User: A leucine on one helix of my target lies right under the CDR1 and CDR2 loops of a nanobody. The target is a nuclear transport factor 2 family protein from Pseudomonadota.

Target sequence: MSDSEAQQRLIALTKQYFVKGDAGDPSVLEMFSDQVQVYFPKFGTRTGKAAVLNFVQGLLGNLQSLTHAVESYNYLVVGNTVVVEGTESGVMRDGTSWPVEGRSEGRFCNVFEFDGDLITRVFIYVDPDFTGADEARRYWV

Starting nanobody: QLQLVESGGGLVQAGGSMRLSCAASRNGGIFEMGWHRQAPGKQRELVAKIISSITEYADSVKGRFTISRDNTKNTVYLQMNSLKVEDTAVYYCAALDFFNNEEYWGQGTQVTVSS

Co-folded model of the target and the binder:
């Protein structure tokens, strides 16, 4: 397999992760190794599929929807690492949506590590302030 | 709305086997499915749950009960082997939405294990 083919394979797996998550498809959990590391802002770093389940229940259980436009993203691949940046959108359980200028604008960077086809690490870098709780703290503007 | 319909309950002798089924009324969006039970005068307790291929069982049923899920039919099954009189209860199917953190419950099916 050429380096270009290997990179395209990892990009395709990364797209599947987003597509399954947006669809509410629990088979996304089969994409993870048993020892997967997950990071999310203010949640911290946790290890194992139990941590992924906790993250999913704690975060996505409070959303009506989450959407990733996987074909529009910037994908950077080095070895078994995929870095993805782009903009996500969603609707909170109470109907509040993002992106919104001045609070979560939905811009994210995710770092994936793979072992073969399995995700061993997914670190999620996004402003988690979907409801604007931090507006009073924007003293750098 | 999500509707859950249980089937397969009834009367069985101790040492016997029984299979419960629970069908969900819509495709997709269901994160977790499982079974709980409530014996007379007792609190409802988890029996088994499944999220994709990840399963969890109550200690009292480990090795005897097996949960499985057919995602193409949105159906969860509970295979109950080596049944004991203490397994007598109303068995409830439960589901948790992937989004909105909403729990759904079936109406329950009676399982009676006679000695």
């Amino acid at each position: 397999m050429s380096d270009s083919e290997a990179q395209q394979r990892l990009i395709a797996l990364t797209k599947q992760y987003f597509v399954k998550g947006d669809a509410g498809d629990p088979s996304v959990l089969e994409m993870f190794s048993d020892q997967v590391q997950v990071y999310f802002p203010k949640f911290g770093t946790r290890t194992g599929k139990a941590a992924v389940l906790n993250f999913v229940q704690g975060l996505l259980g409070n959303l009506q929807s989450l959407t990733h436009a996987v074909e529009s993203y910037n994908y950077l691949v080095v070895g078994n690492t995929v870095v993805v940046e782009g903009t996500e959108s969603g609707v909170m359980r109470d109907g509040t949506s993002w992106p919104v200028e001045g609070r979560s604008e939905g811009r994210f960077c995710n770092v994936f590590e793979f072992d073969g086809d399995l995700i061993t690490r997914v670190f999620i870098y996004v402003d988690p302030d979907f409801t604007g709780a931090d507006e009073a703290r924007r003293y750098w503007v | 709305q999500l509707q859950l319909v249980e089937s397969g309950g009834g009367l069985v002798q101790a040492g016997g086997s029984m299979r419960l089924s629970c069908a969900a009324s819509r495709n997709g969006g269901i994160f977790e499915m499982g079974w709980h039970r409530q014996a007379p005068g007792k609190q409802r307790e988890l029996v088994a749950k499944i999220i994709s291929s990840i399963t969890e069982y109550a200690d009292s049923v480990k090795g005897r009960f097996t949960i499985s899920r057919d995602n193409t039919k949105n159906t969860v099954y509970l295979q109950m082997n080596s049944l004991k009189v203490e397994d007598t209860a109303v068995y409830y199917c439960a589901a948790l939405d992937f989004f909105n953190n909403e729990e759904y419950w079936g109406q329950g099916t009676q399982v009676t294990v006679s000695s």

How do they fit together?

Model: The structures are models, and every effect on binding comes from a calculation on the interface rather than a measurement. Numbering runs sequentially along each chain, without an antibody scheme.

That leucine is target L53, contacted by binder F31, I51 and I54. Nearby, binder S52 hydrogen-bonds to target E30. In CDR3, binder F98 and F99 lie against target L60, while binder N100 and N101 form backbone hydrogen bonds with target G61.

User: What does F to L at position 99 do?

Model: Predicted binding is greatly reduced. The phenylalanine rests on target L60 and the stretch from L63 to L66. Leucine is still hydrophobic but may not replace that broad, flat ring. The mutant has no reliable pose, so its contacts are unknown.

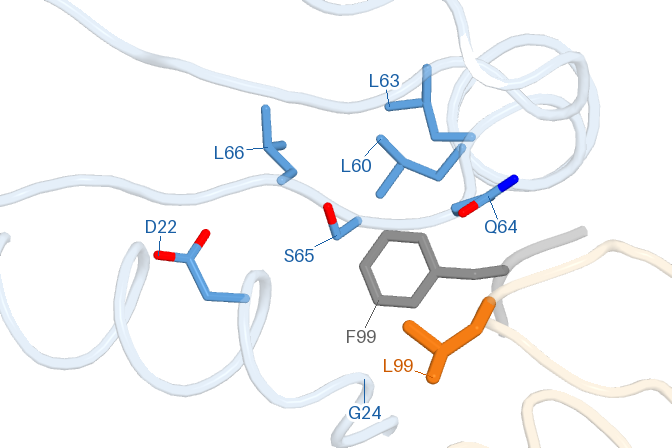
F to L at position 99, overlaid on the parent's pose, with the old side chain gray, the new one orange and target residues including L60, L63 and L66 blue. Throughout, dashed lines are the polar contacts of just the one model drawn; some don't hold up in repeat predictions, and the text doesn't count them.

User: And I to L at position 30?

Model: This mutant underperforms in silico. The CDR1 isoleucine only grazes target G24 and P26, and the leucine version cannot be placed confidently. Such light contact does not explain the loss.

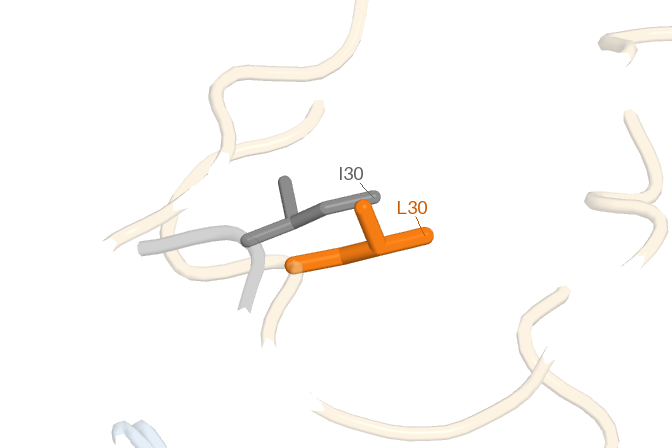
I to L at position 30, with no target residue close enough to draw.

User: How about L to T at position 96?

Model: Predicted binding is reduced. This CDR3 leucine makes only glancing contact with target Q57, and the mutant's pose is uncertain. A smaller, polar, beta-branched residue might support the loop differently.

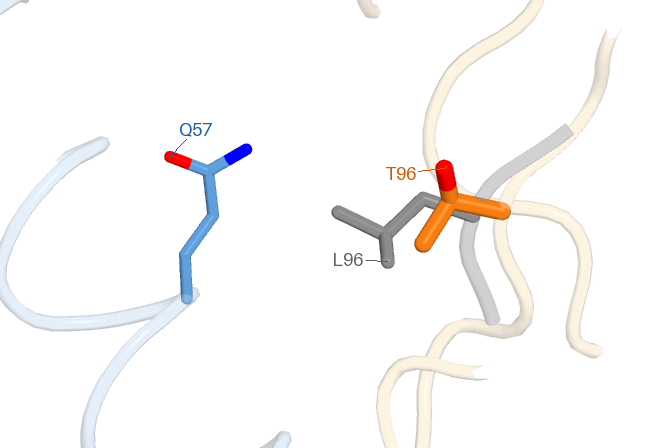
L to T at position 96, near target Q57.

User: What happens with I to R at position 54?

Model: It underperforms by a wide margin in silico. The CDR2 isoleucine sits against target L53, and no dependable pose emerges with arginine. A long, charged side chain probably suits that hydrophobic contact poorly, especially near the positive charge of target K49.

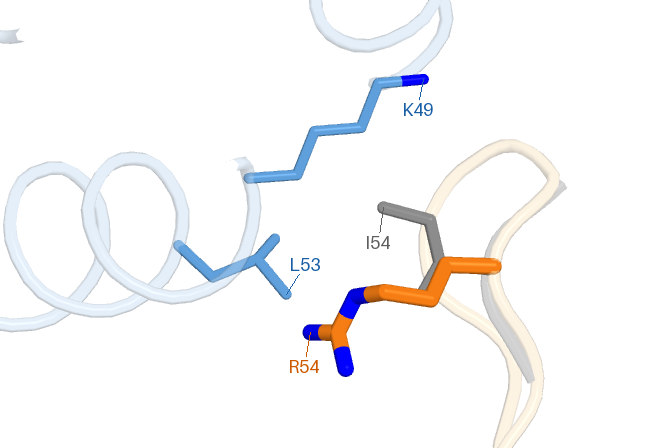
I to R at position 54, overlaid on the parent's pose beside target K49 and L53.

User: And S to M at position 53?

Model: Predicted binding is sharply reduced. Binder S53 in CDR2 just brushes target E30, and the mutant's placement is unresolved. Methionine may be too bulky for this part of the loop, though the contacts give little to go on.

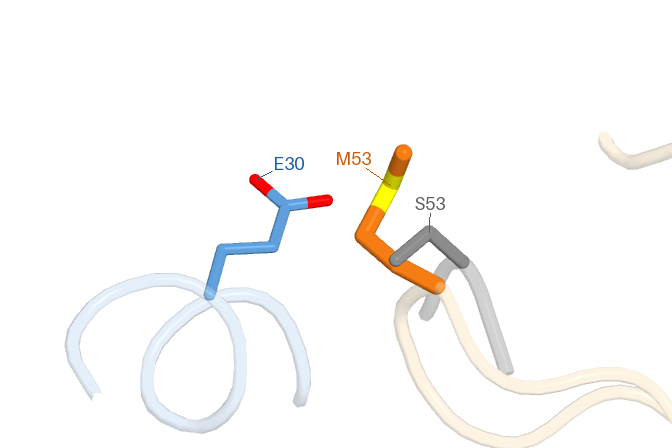
S to M at position 53, overlaid on the parent's pose near target E30.

User: What about F to Y at position 31?

Model: In silico, the mutant underperforms badly. This CDR1 phenylalanine lies against target L53, V56 and Q57. Tyrosine adds only a hydroxyl, which may be costly to bury here without a good hydrogen-bond partner, but there is no trustworthy pose to confirm that.

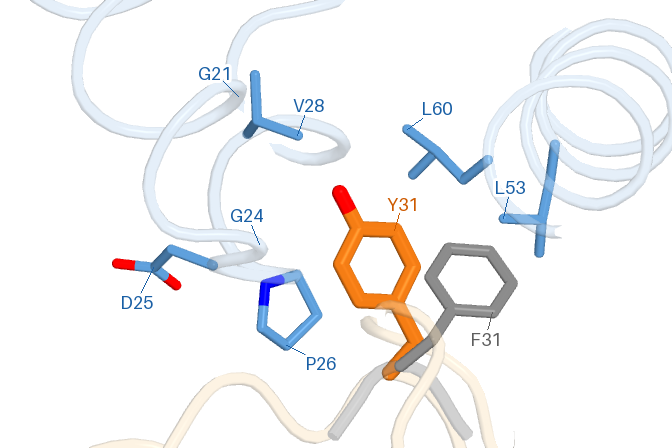
F to Y at position 31, among target residues including G24, P26, V28 and L53.

User: And F to W at position 31?

Model: Predicted binding is improved, and this mutant becomes the parent sequence. Tryptophan keeps target L53 and V56, gives up packing on Q57, and reaches G24, D25, P26, V28 and L29. Its larger ring system seems to span the space between the two helices more fully. The gain comes despite losses in CDR3: binder F99 leaves target L60, and binder N100 loses its backbone bond to target L63 and its packing on Q64.

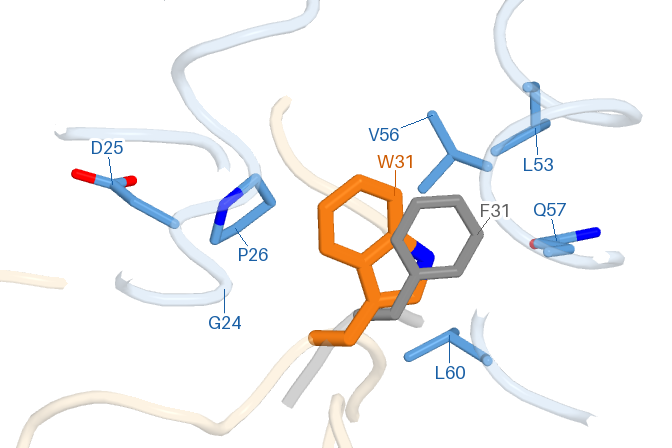
F to W at position 31, with target residues including G24, P26, L53 and V56.

User: On this background, what does F to L at position 99 do?

Model: Predicted binding is again greatly reduced. Here the phenylalanine contacts target D22, A23 and L63 through L66, and its backbone bonds to target R93. Leucine yields no convincing pose, suggesting that binder W31 cannot compensate for the replacement.

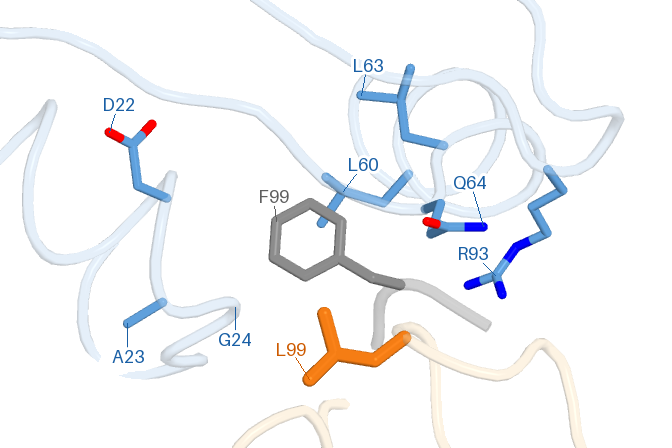
F to L at position 99, near target residues including D22, A23, L63 and R93.

User: How does S to E at position 52 fare?

Model: It underperforms severely in silico. The CDR2 serine nestles against target P26 and hydrogen-bonds to target E30. The mutant's geometry is uncertain, but glutamate would put a longer, negative side chain beside another carboxylate and remove the hydroxyl donor.

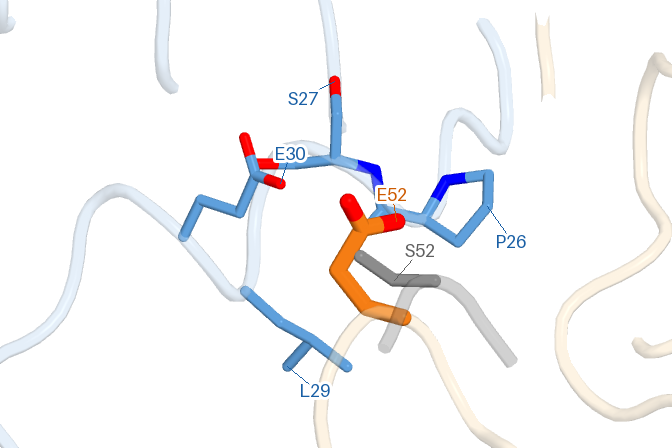
S to E at position 52, beside target P26, S27, L29 and E30.

User: And F to V at position 99?

Model: There is a large reduction in predicted binding, with no reliable pose. Short, branched valine probably cannot bridge from target D22 and A23 to the Q64 strand as the ring does.

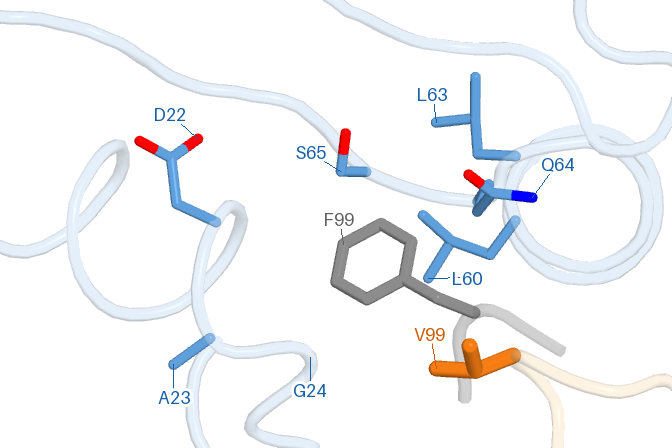
F to V at position 99, with target residues including D22, A23, L63 and Q64.

User: What about W to V at position 31?

Model: This mutant falls far below the parent sequence in silico. Tryptophan covers a patch running from target G24 to L53 and V56. Valine would likely leave much of it unfilled, although the mutant cannot be positioned with confidence.

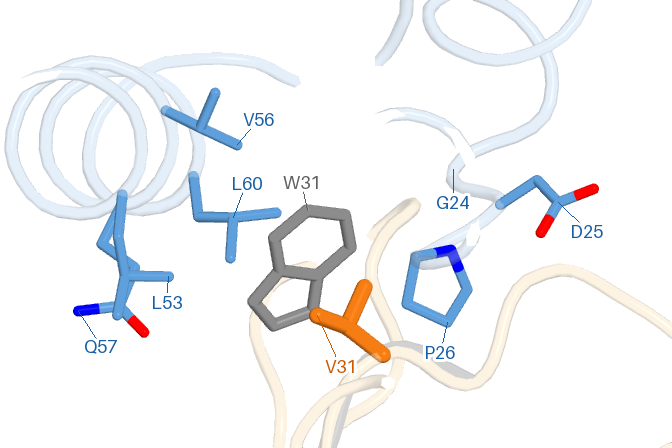
W to V at position 31, overlaid on the parent's pose with target residues including P26, L53 and V56.

User: And I to F at position 54?

Model: It outperforms the parent sequence in silico and is carried forward alongside W31. Where isoleucine packs only against target L53, phenylalanine also reaches L29, K49 and A50. Binder S52 gains contact with target L29 too. Given the arginine result, this patch appears to favor a broad, uncharged surface, which can also lie along the hydrocarbon part of a lysine.

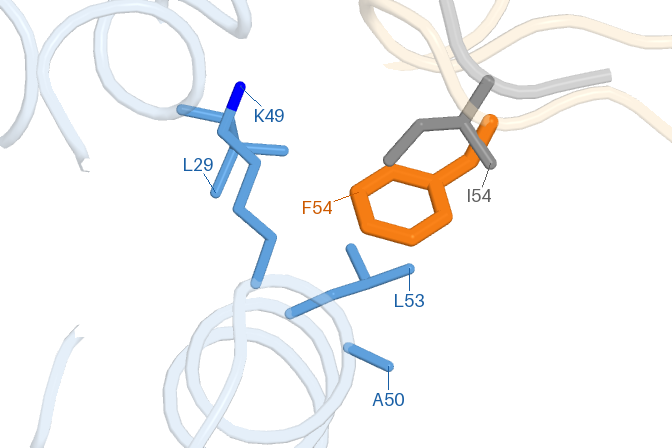
I to F at position 54, beside target L29, K49, A50 and L53.

User: What does N to P at position 100 do?

Model: Predicted binding is improved, so P100 joins the parent sequence. By now the asparagine only skims target R93, and proline has no consistent target contact. The changes lie elsewhere: binder F99 regains target L60, and binder N101 gains a hydrogen bond to the backbone of target G61. Backbone bonds from binder G29 to target A23 and from binder F99 to target R93 are lost. Proline restricts the backbone, so it may hold CDR3 in a shape that suits its neighbors.

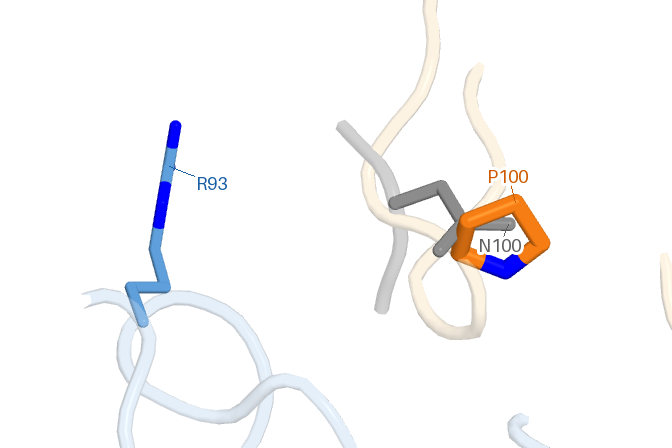
N to P at position 100, near target R93.

User: How about S to Y at position 52?

Model: Predicted binding is strongly reduced, and the pose is unresolved. Serine now fits against target P26 and L29 while bonding to E30. Tyrosine has a hydroxyl too, but at the end of a bulky ring. Together with the glutamate result, this suggests there is little room here.

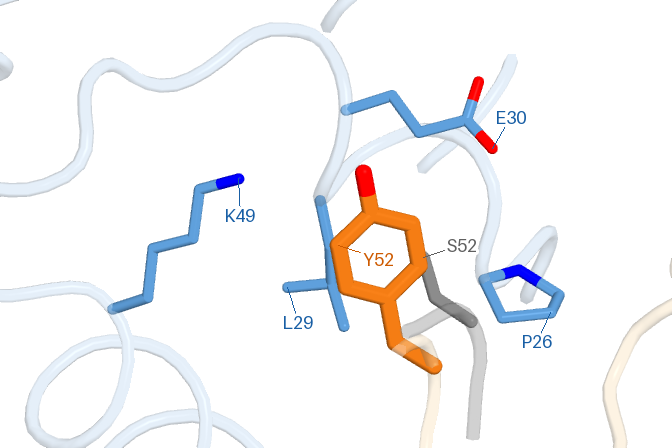
S to Y at position 52, among target P26, L29, E30 and K49.

User: And W to F at position 31?

Model: The mutant underperforms in silico. Phenylalanine contacts target P26, L53, V56 and Q57, but lacks tryptophan's reach to G24, D25 and L29 and its hydrogen bond to Q57 in this background. Binder N101 gains packing on target R93, apparently too little to compensate, so W31 stays.

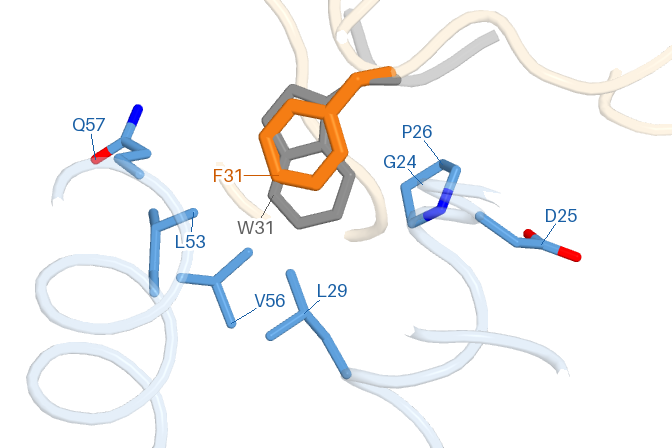
W to F at position 31, with target residues including G24, P26, L29 and Q57.

User: What happens with F to T at position 99?

Model: Predicted binding is reduced. Threonine hydrogen-bonds to the backbone of target D22 but gives up the ring's packing across D22 to G24, L60 and L63 to S65. Binder N101 adds a bond to the backbone of target L60 and contact with R93. These gains seem not to repay the lost surface.

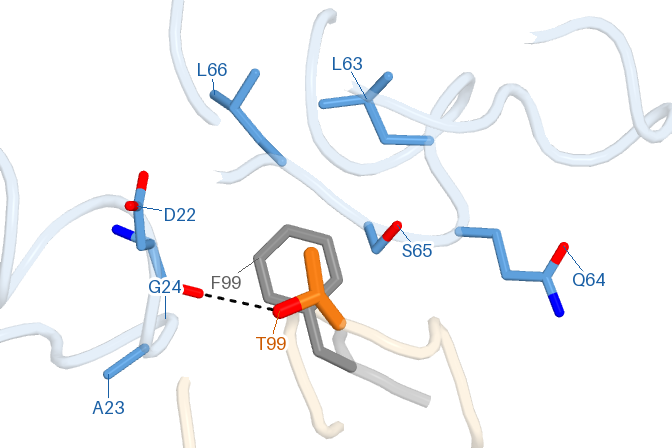
F to T at position 99, near target residues including D22, A23, Q64 and S65.

User: And F to Q at position 99?

Model: This replacement also underperforms in silico. Glutamine bonds to the backbones of target D22 and L66 and rests on S65. Binder W31 and F98 lose their hold on target Q57 while picking up target V28 and G24, respectively, and binder N101 bonds to the backbone of target L60. Polar side chains can find partners here, but the ring's wide coverage appears to be worth more.

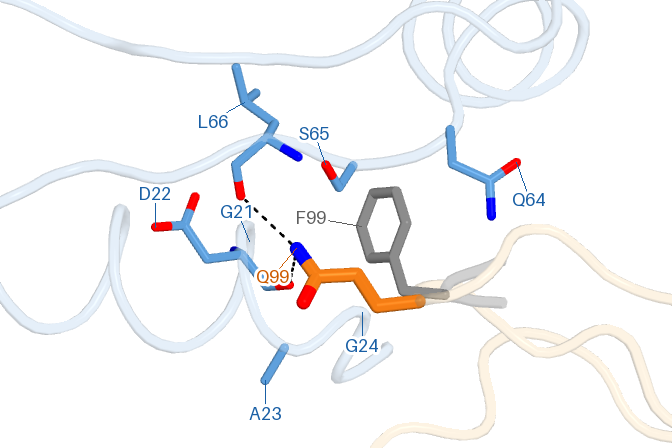
F to Q at position 99, with target residues including D22, S65 and L66.

User: What about I to M at position 51?

Model: Predicted binding is greatly reduced. Methionine in this CDR2 position keeps target L53 and adds L29, while binder F98 gains target G24 and V56 and binder F99 gains target L66. However, binder W31 loses its hydrogen bond to target Q57, binder S52 loses target L29, and binder F54 loses target K49. The longer side chain may unsettle its neighbors, though the contacts do not fully explain so large a drop.

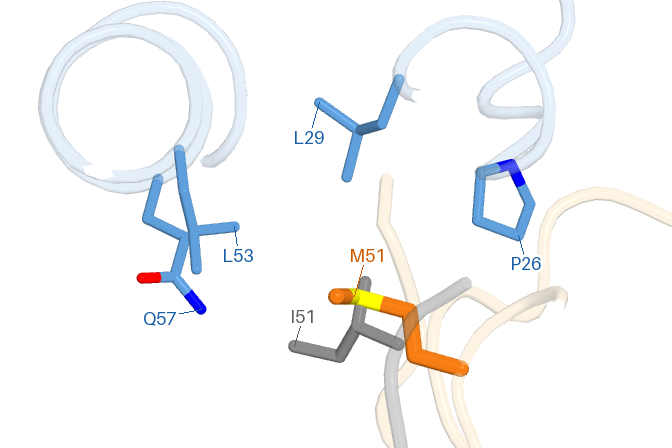
I to M at position 51, among target P26, L29, L53 and Q57.

User: Which design comes out best overall?

Model: The one combining F to W at position 31, I to F at position 54 and N to P at position 100. It far outperforms the starting nanobody in silico, and its modelled interface is moderately confident.

Final sequence: QLQLVESGGGLVQAGGSMRLSCAASRNGGIWEMGWHRQAPGKQRELVAKIISSFTEYADSVKGRFTISRDNTKNTVYLQMNSLKVEDTAVYYCAALDFFPNEEYWGQGTQVTVSS

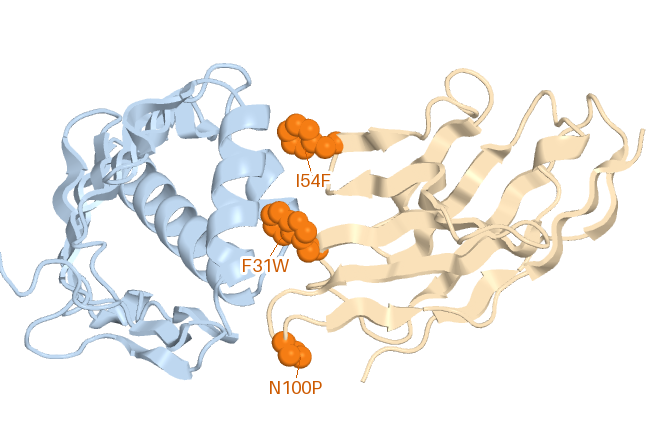
The whole final complex, with the target pale blue, the binder pale orange and the side chains that differ from the start as orange spheres.

User: What does this target want from a binder?

Model: The predictions favor broad aromatic side chains at binder positions 31, 54 and 99. Tryptophan at 31 spans from the target's G24 to P26 loop across to V56 and Q57. Phenylalanine at 54 covers target L29, K49, A50 and L53, and phenylalanine at 99 bridges from target D22 to the Q64 strand. Binder F98 also packs around target L60, though no replacement tests it.

Around these, the predictions favor a small serine at binder position 52 to bond with target E30, isoleucine at 51, and proline at 100, which probably acts through loop shape. They also favor keeping binder I30, S53 and L96 over the alternatives tried, despite their limited contact.

They disfavor arginine at 54, glutamate or tyrosine at 52, methionine at 51 or 53, tyrosine or valine at 31, and smaller aliphatic or polar residues at 99. A new contact or hydrogen bond alone is no assurance of better predicted binding, so it needs weighing against what the rest of the interface gives up.